Editing a minibinder against the exodeoxyribonuclease 7 small subunit

Our target was the small subunit of exodeoxyribonuclease 7 from Bifidobacteriaceae.

Target sequence: MSTNTTDNGETVTMKGMTEEDKARVDAMSYEDARDQLAKIVKQLEHGGMSLEDSLRYWQIGEALADRAQALLSEVRSQLDAARDKQQAGAEHAGTQR

Starting binder sequence: DEEEEQEAALAFWLEIKKFYKALQRAIRKSGISPEERRKLARFIRRRFIRRKRRIYAELNGDEGEAEEEIEEAEEEEEEEEE

The two are predicted to dock like this:
Amino acid sequence: MSTNTTDNGETVTMKGMTEEDKARVDAMSYEDARDQLAKIVKQLEHGGMSLEDSLRYWQIGEALADRAQALLSEVRSQLDAARDKQQAGAEHAGTQR
Amino acid sequence: DEEEEQEAALAFWLEIKKFYKALQRAIRKSGISPEERRKLARFIRRRFIRRKRRIYAELNGDEGEAEEEIEEAEEEEEEEEE
């Protein structure tokens, strides 16, 4: 439940995601995170949610978006590193950006 | 490969646009005080612009231009009535 919070100082659990939720998101593939984000979007577009539910979906959606974007950035970094090794001082002038 | 990366980044961007638009609508319909609604809307817009910058850099490979867009968006937020 809470981690290191005092017994009487319990924080609202929906202030953010639980540690298990964060761990689950951190284990997702890009496709999984994107698919889950799409489900969040459909729920928000459907409407009929309370503010509390919308804020909960917002937090979950931000975590999913962060995960998906981090994975895209990792792939881009790997592609850039491979390209830099191949282009080390040779033909960068002829490459378009 | 790079084409697959760009297609993935574009699809992600389209979903991101829907996400923040839906959030803004949900906040607008929530019935909270105008002051809290403005605070949430501003925070959501700031998150959207920062994520747009990162996605745009992924698509174009130019981080400098994305950084300028974030600074412009922060200026626009300061010009909004509070």
């Amino acid at each position: 439940m809470s981690t290191n919070t005092t017994d009487n100082g319990e924080t609202v659990t929906m202030k953010g995601m639980t540690e298990e939720d964060k761990a689950r998101v951190d284990a997702m593939s890009y496709e999984d995170a994107r698919d889950q984000l799409a489900k969040i979007v459909k729920q928000l577009e459907h409407g009929g949610m309370s503010l509390e539910d919308s804020l909960r979906y917002w937090q979950i959606g931000e975590a999913l978006a962060d995960r998906a974007q981090a994975l895209l950035s990792e792939v881009r970094s790997q592609l850039d590193a491979a390209r830099d090794k191949q282009q080390a001082g040779a033909e960068h002038a002829g490459t378009q950006r | 490969d790079e084409e697959e990366e760009q297609e993935a980044a574009l699809a992600f961007w389209l979903e991101i646009k829907k996400f923040y638009k839906a959030l803004q609508r949900a906040i607008r319909k929530s019935g909270i005080s105008p002051e809290e609604r403005r605070k949430l809307a501003r925070f959501i817009r700031r998150r959207f612009i920062r994520r747009k910058r990162r996605i745009y850099a992924e698509l174009n490979g130019d981080e400098g231009e994305a950084e300028e867009e974030i600074e412009e968006a922060e200026e626009e937020e300061e010009e909004e009535e509070e």

All the structures and outcomes here were predicted by computer, not measured, and real binding may differ.

The first step examined Glu15Gln, Ile27Val, Leu40Gly and Arg54Ser in the binder. Predicted binding was diminished relative to the parent, meaning the best design so far, here the starting one. Gln15 lost touch with target Leu37, and Gly40 gave up the leucine's contacts with target Leu55 and Trp58, although Ser54 made a hydrogen bond to target Gln69. Glycine offers no side chain and tends to loosen helices, so it was a plausible culprit. The edits were dropped.

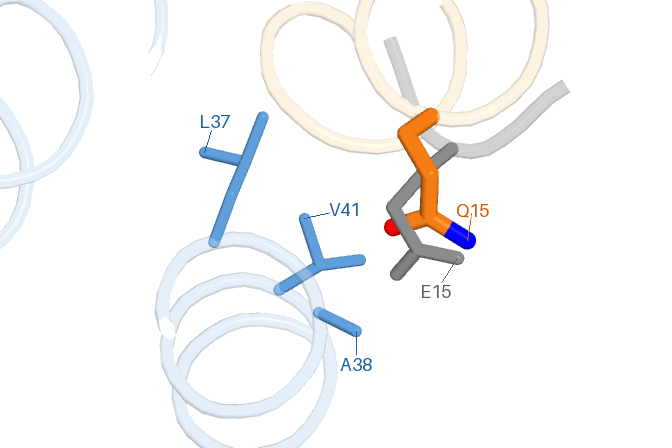
Binder edit Glu15Gln, with the old side chain gray, the new one orange, and target Leu37, Ala38 and Val41 blue. Each close-up shows one of several predicted models, with close polar atoms joined by dashes; the text follows the consensus of the predictions, so the two can differ.

Next came Glu5Arg, Phe12Leu, Arg47Glu and Glu58Leu, in summary a neutral change in predicted binding. The smaller Leu12 kept target Ala68 and Gln69 but let go of Ala65 and Leu72. Glu47 lost the salt bridges to target Glu62 and Asp66 and put a negative charge beside Glu62. New contacts, such as binder Ile16 with target Ala65, may have compensated. The parent stayed.

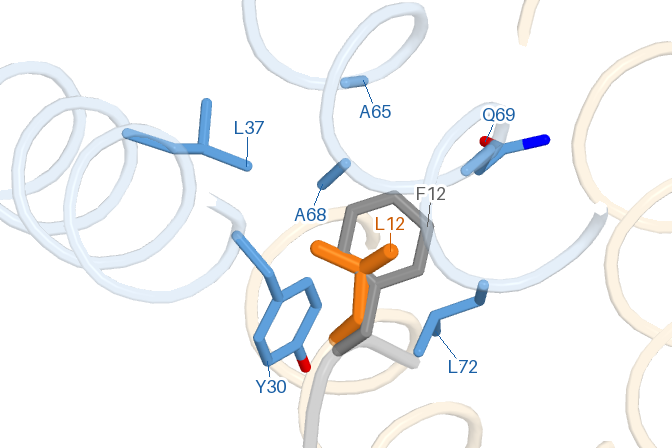
Phe12Leu among target Leu37, Ala65, Ala68, Gln69 and Leu72.

The binder bearing Ala8Lys, Lys18Arg and Glu58Leu was predicted to stick better than the parent. Lys8 kept target Tyr30 and also reached Leu72. Where Lys18 had only grazed the target, Arg18 lay against its Val41 and formed a salt bridge with its Glu45. Leu58 retained target Leu72, Ser73 and Arg76, adding a backbone hydrogen bond to Arg76. Arginine's long reach may have helped, but no edit was tested alone. All three were carried forward.

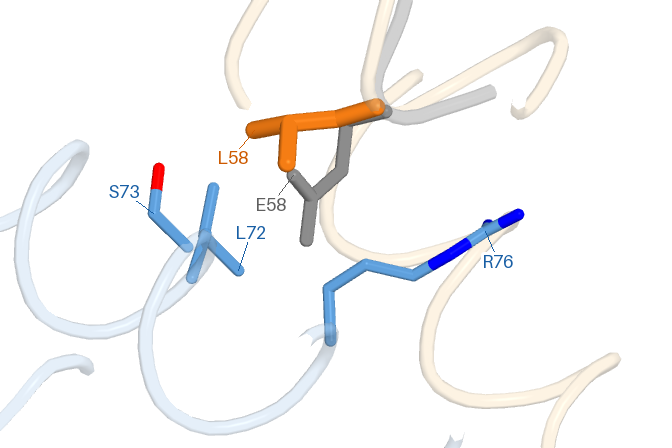
Glu58Leu beside target Leu72, Ser73 and Arg76.

In the next step, Glu5Asp, Ala22Ile and Arg47Lys pushed predicted binding sharply downward. The shorter Asp5 no longer reached target Leu79, and Lys47 traded a salt bridge with target Glu62 for contact with Trp58. Ile22 met target Leu44 and Glu45 as alanine had, but binder Arg18 lost its bridge to that glutamate, perhaps because the branched side chain crowded the site. Nothing was kept.

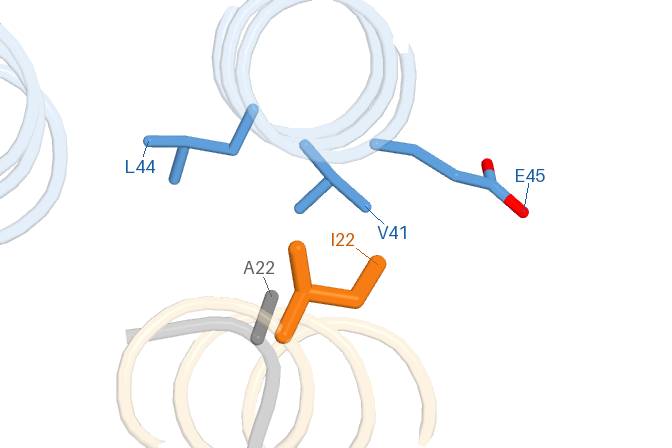
Ala22Ile with target Val41, Leu44 and Glu45.

The variant with Glu5Val, Lys8Val and Ile16Leu came out as affinity-lowering in the prediction. Val5 held target Leu79 but lost Val75. Val8 stayed against target Tyr30 and Leu72 without the backbone hydrogen bond to Tyr30, while binder position 16 remained at the fringe of the interface. Valine is short and sits less comfortably in a helix, which might explain the loss. The parent was unchanged.

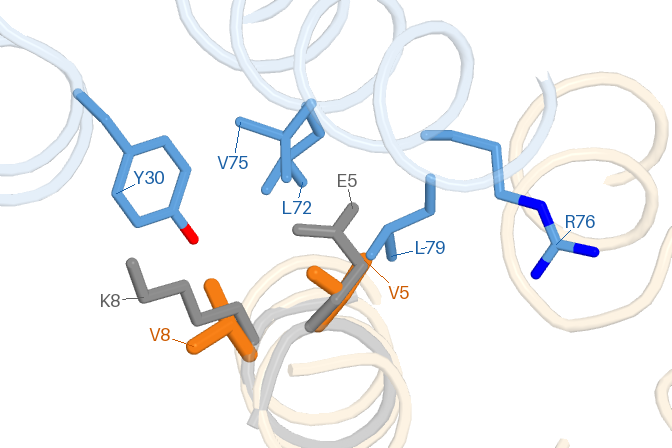
Glu5Val and Lys8Val near target Tyr30, Leu72, Val75 and Leu79.

From what the model said, Glu5Leu, Phe19Leu and Ile27Val together likely had little effect on binding. Leu5 added target Leu72 and Arg76 to the existing contacts with Val75 and Leu79. Phe19 had covered a broad, largely nonpolar patch of the target, of which Leu19 kept only Val41 and Trp58. Val27, like isoleucine, just brushed target Leu51. A gain and a loss may have cancelled, and the parent stood.

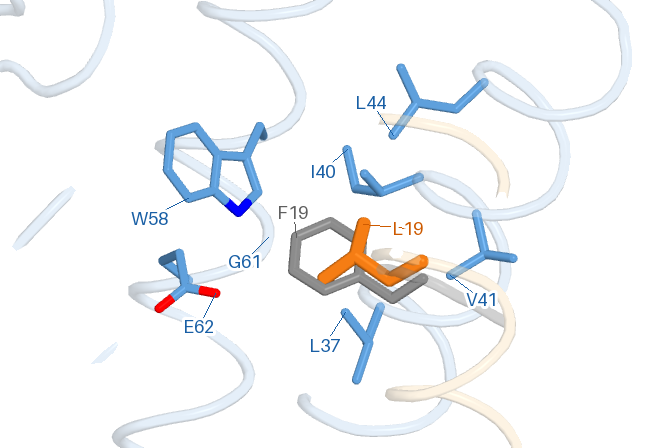
Phe19Leu facing target Leu37, Ile40, Val41, Leu44 and Trp58.

The following step examined Lys8Ala, Glu15Leu and Phe19Leu, and computed binding was essentially unaffected. Ala8 lost target Leu72 but kept the hydrogen bond to Tyr30, which came from the binder's backbone. Leu15 added target Val41 to Leu37 and Ala38, while Leu19 again covered less than phenylalanine. A nonpolar residue at 15 possibly made up for the smaller one a helical turn away. These edits were left behind.

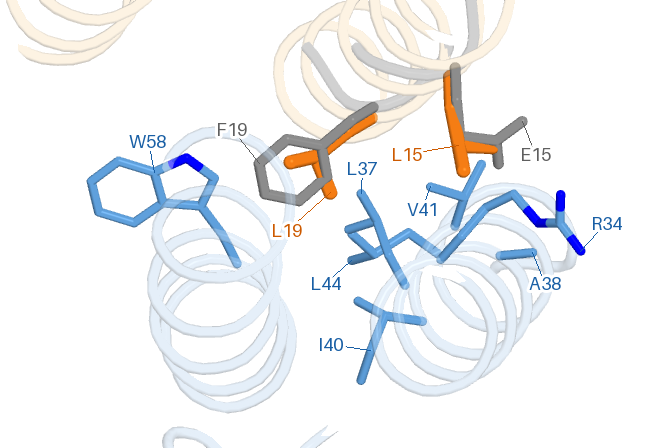
Phe19Leu and Glu15Leu with target Leu37, Ala38, Val41 and Trp58.

For Glu15Ile, Phe19Leu and Arg47Lys, the verdict was a predicted improvement. Ile15 rested against target Arg34 and Leu37, where glutamate had met Leu37 and Ala38. Leu19 narrowed to target Val41 and Trp58, and Lys47 exchanged the bridge to target Glu62 for contact with Trp58. Elsewhere, binder Phe12 gained target Leu37, and binder Tyr20 settled against target Trp58 with a hydrogen bond. Leu19 and Lys47 had each appeared before without a gain, so Ile15 or the combination may have improved the nonpolar fit. This became the parent.

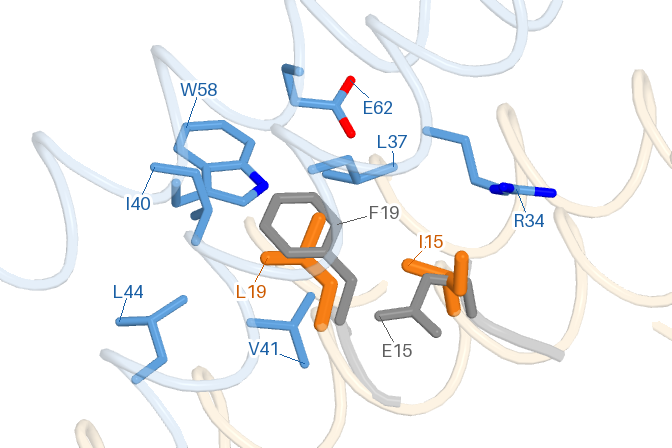
Phe19Leu and Glu15Ile with target Arg34, Leu37, Val41 and Trp58.

The binder carrying Ala22Phe, Arg51Asn, Arg54Tyr and Leu58Trp was expected to stick far worse than the parent. Asn51 kept a hydrogen bond to target Gln69 but lost the salt bridges to Glu62 and Asp66. Tyr54 leaned on target Gln69 without the earlier backbone hydrogen bond. Phe22 found no new partners, whereas Trp58 of the binder spread onto target Val75 and Leu79. Extra aromatic surface apparently could not replace charge pairing, and the set was discarded.

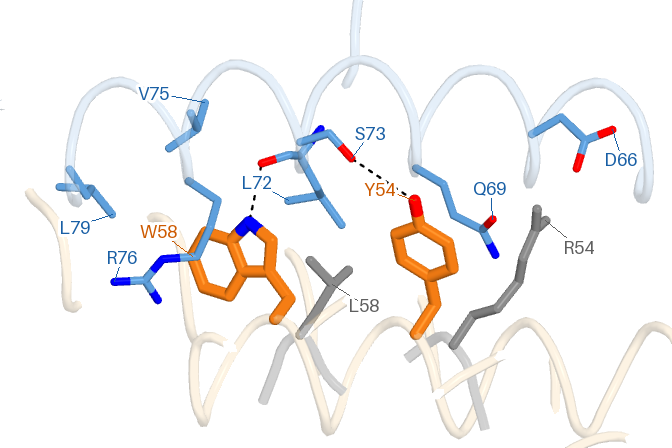
Leu58Trp and Arg54Tyr along target Gln69, Leu72, Val75, Arg76 and Leu79.

The variant with Glu5Leu, Ala9Leu and Ala11Asp was modelled as affinity-preserving. Leu5 again extended to target Leu72 and Arg76, and Leu9 firmed up a faint contact with that same Leu72. Asp11 formed a salt bridge with target Arg34, where alanine had made no lasting contact. However, binder Leu58 lost target Leu72, so the leucines may have been competing for one surface. The parent remained.

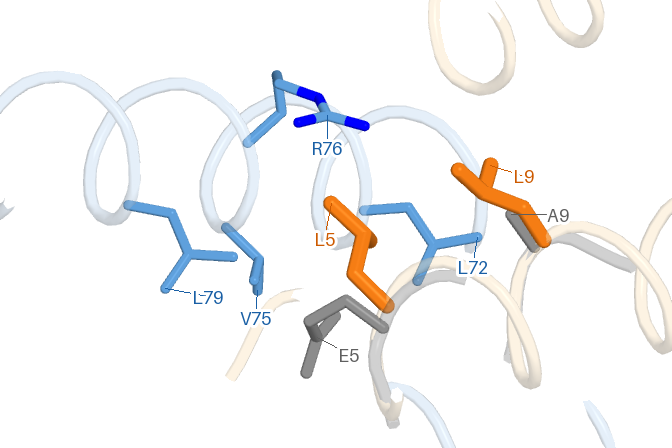
Glu5Leu and Ala9Leu beside target Leu72, Val75, Arg76 and Leu79.

According to the model, Glu5Pro, Arg18Val, Ile44Lys and Arg51Met likely diminished binding greatly. Val18 lost the salt bridge to target Glu45. Met51 still lay along the target but lost the bridges to its Glu62 and Asp66 and the hydrogen bond to its Gln69. Lys44 kept target Trp58, and Pro5 shifted from target Val75 to Arg76. Removing both arginines probably hurt, though proline could also have disturbed the helix. None was adopted.

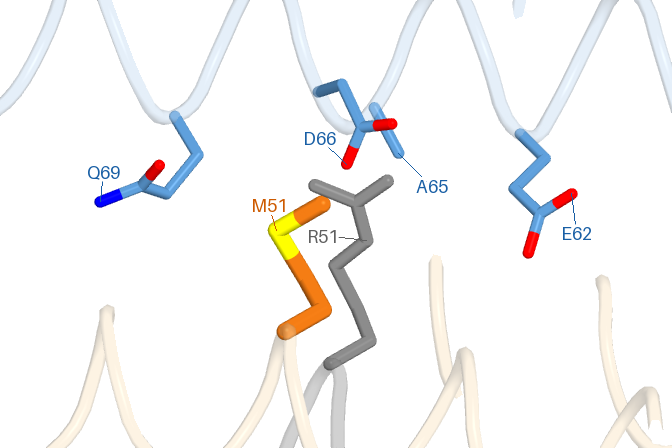
Arg51Met with target Glu62, Ala65, Asp66 and Gln69.

Another step examined Arg18Lys, Tyr20Phe, Ile27Gln and Ile32Thr, and predicted binding was diminished. Lys18 kept target Val41 but lost the bridge to Glu45. Phe20, lacking a hydroxyl, lost the hydrogen bonds to target Trp58 and Glu62. Thr32, in the binder's loop, mostly slipped off target Leu51, and Gln27 stayed marginal. The result fitted a preference for arginine at 18, without separating that from the other losses. The parent was retained.

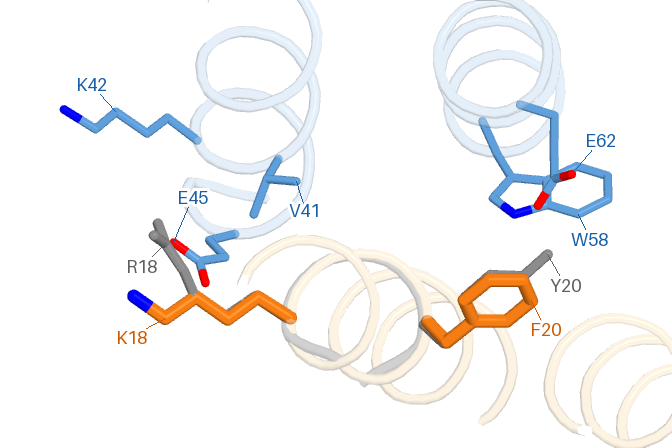
Tyr20Phe and Arg18Lys near target Val41, Glu45, Trp58 and Glu62.

With Phe12Val, Leu19Tyr, Leu23Phe and Ser30Ile, the binder was predicted to stick far worse than the parent. Tyr19 covered more surface and made hydrogen bonds to target Trp58 and Glu62, Phe23 added target Leu44 and Leu55, and Ile30 stayed on target Leu51. But Val12 touched only target Tyr30, abandoning Leu37, Ala65, Ala68, Gln69 and Leu72. Emptying that site, or crowding the neighbouring one with rings, may have outweighed the new contacts. These edits went no further.

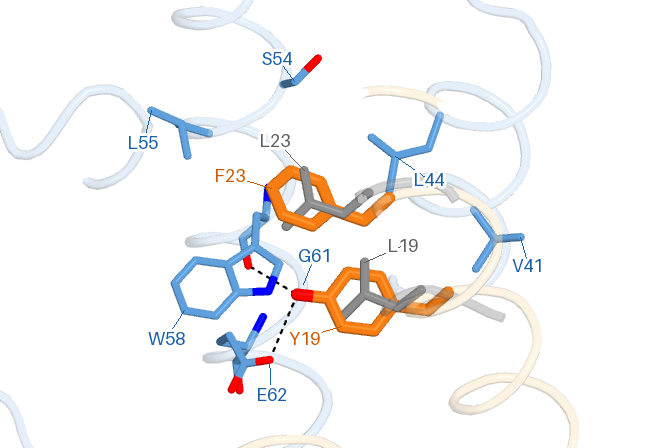
Leu19Tyr and Leu23Phe facing target Val41, Leu44, Leu55, Trp58 and Glu62.

Then Asp1Gly, Glu5Leu, Ala11Asp and Glu82Gln pushed predicted binding upward. Leu5 added target Leu72 and Arg76, and Asp11 gained the bridge to target Arg34. Binder Glu2 left the like charge of target Asp80 and paired with Arg76. Yet we saw all of this in the neutral step that included Ala9Leu. Leaving alanine at 9 may have mattered, or removing the terminal acidic side chains may have. The contacts could not settle it, since Gly1 hardly met the target and Gln82 had no stable contact. All four edits entered the parent.

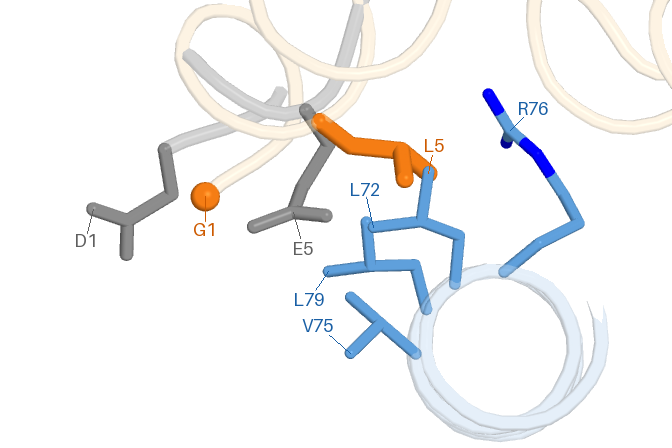
Glu5Leu and Asp1Gly with target Leu72, Val75, Arg76 and Leu79.

For Ile44Trp, Arg51Met and Leu59Glu, the summary was a large predicted setback. Trp44 added target Leu55 to Trp58, and Glu59, like leucine, only skimmed target Arg76. Met51 once more forfeited the bridges to target Glu62 and Asp66, and binder Tyr20 lost its hydrogen bonds, although binder Lys47 picked up target Glu62. Every replacement of Arg51 had now accompanied a steep fall, suggesting that this acidic patch needed its charge. The parent held.

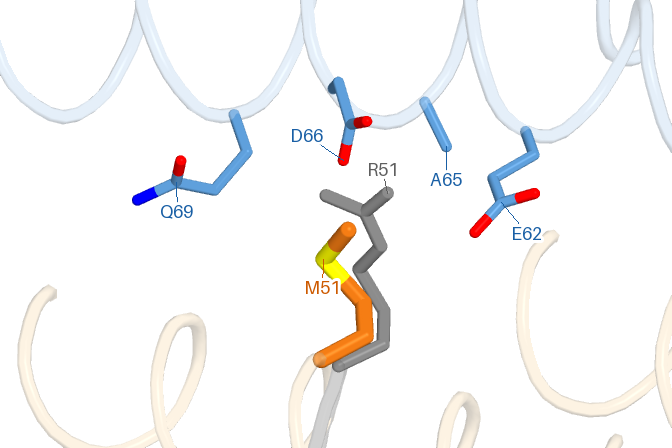
Arg51Met beside target Glu62, Ala65, Asp66 and Gln69.

The variant with Ile15Leu, Leu19Val and Ala22Asp was computed to be affinity-lowering. Leu15 added target Ala38 and Val41, but Val19 exchanged target Trp58 for Leu44, and binder Tyr20 lost its hold on target Trp58 and Glu62. Asp22 placed a negative charge next to target Glu45. Repulsion there and poorer cover of the tryptophan were both reasonable explanations. The edits were dropped.

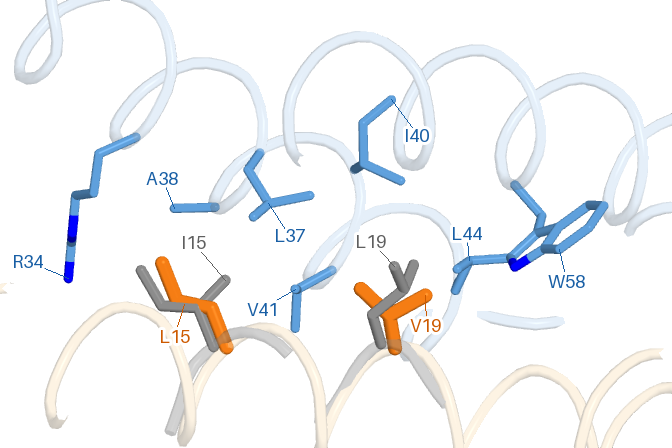
Leu19Val and Ile15Leu among target Arg34, Leu37, Ala38, Val41, Leu44 and Trp58.

Going by the model, Tyr20Ser, Arg54Ile and Asn60Phe likely left binding about the same. Ser20 lost tyrosine's contacts with target Trp58 and Glu62. Ile54 stayed against target Gln69 but gave up the backbone hydrogen bond to it and a salt bridge to Asp66, while Phe60 had no lasting partner. The contacts did not explain why this cost so little, and those polar bonds may have been dispensable. The parent was kept.

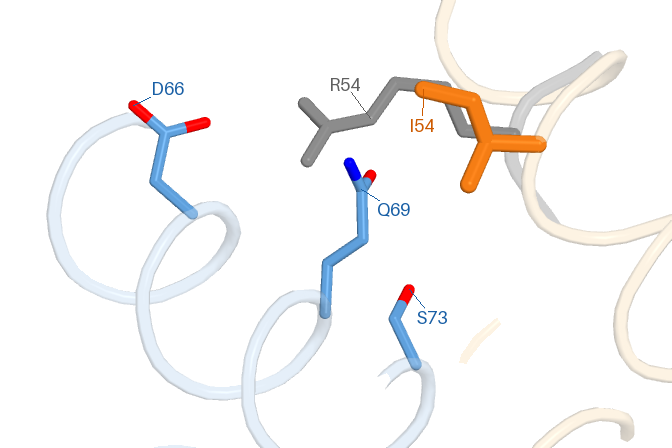
Arg54Ile near target Asp66, Gln69 and Ser73.

The best design overall therefore carried Asp1Gly, Glu5Leu, Ala8Lys, Ala11Asp, Glu15Ile, Lys18Arg, Phe19Leu, Arg47Lys, Glu58Leu and Glu82Gln. It was predicted to bind far better than the start, with a confidently modelled interface.

Final binder sequence: GEEELQEKALDFWLIIKRLYKALQRAIRKSGISPEERRKLARFIRRKFIRRKRRIYALLNGDEGEAEEEIEEAEEEEEEEEQ

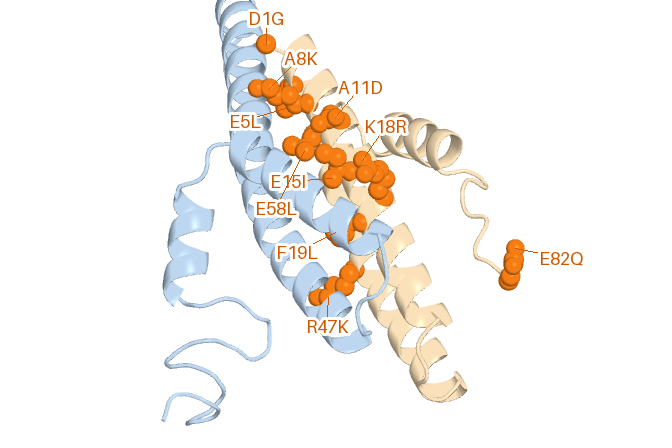
The whole final complex, with the target pale blue, the binder pale orange, and side chains that differ from the start as orange spheres.

So what did this target want? Because edits always came in groups, the answer is an inference. The predictions favored a nonpolar stripe along the binder's first helix: Leu5 against target Leu72, Val75 and Leu79, a large residue such as Phe12 between target Leu37 and Leu72, and medium-sized Ile15, Leu19 and Leu23 across target Leu37, Val41 and Trp58. On the second helix, binder Phe43, Ile44 and Lys47 helped cover that tryptophan, and binder Leu58 met target Leu72.

Around this core, the predictions favored complementary charges, above all binder Arg51 against target Glu62 and Asp66, then binder Arg18 against target Glu45, and possibly binder Asp11 against target Arg34. Binder positions 20 and 54 looked more forgiving. The predictions went against designs that replaced Arg18 or Arg51, put bulk or negative charge in place of Ala22, shrank position 12 to valine, or brought proline or glycine into helical contact positions.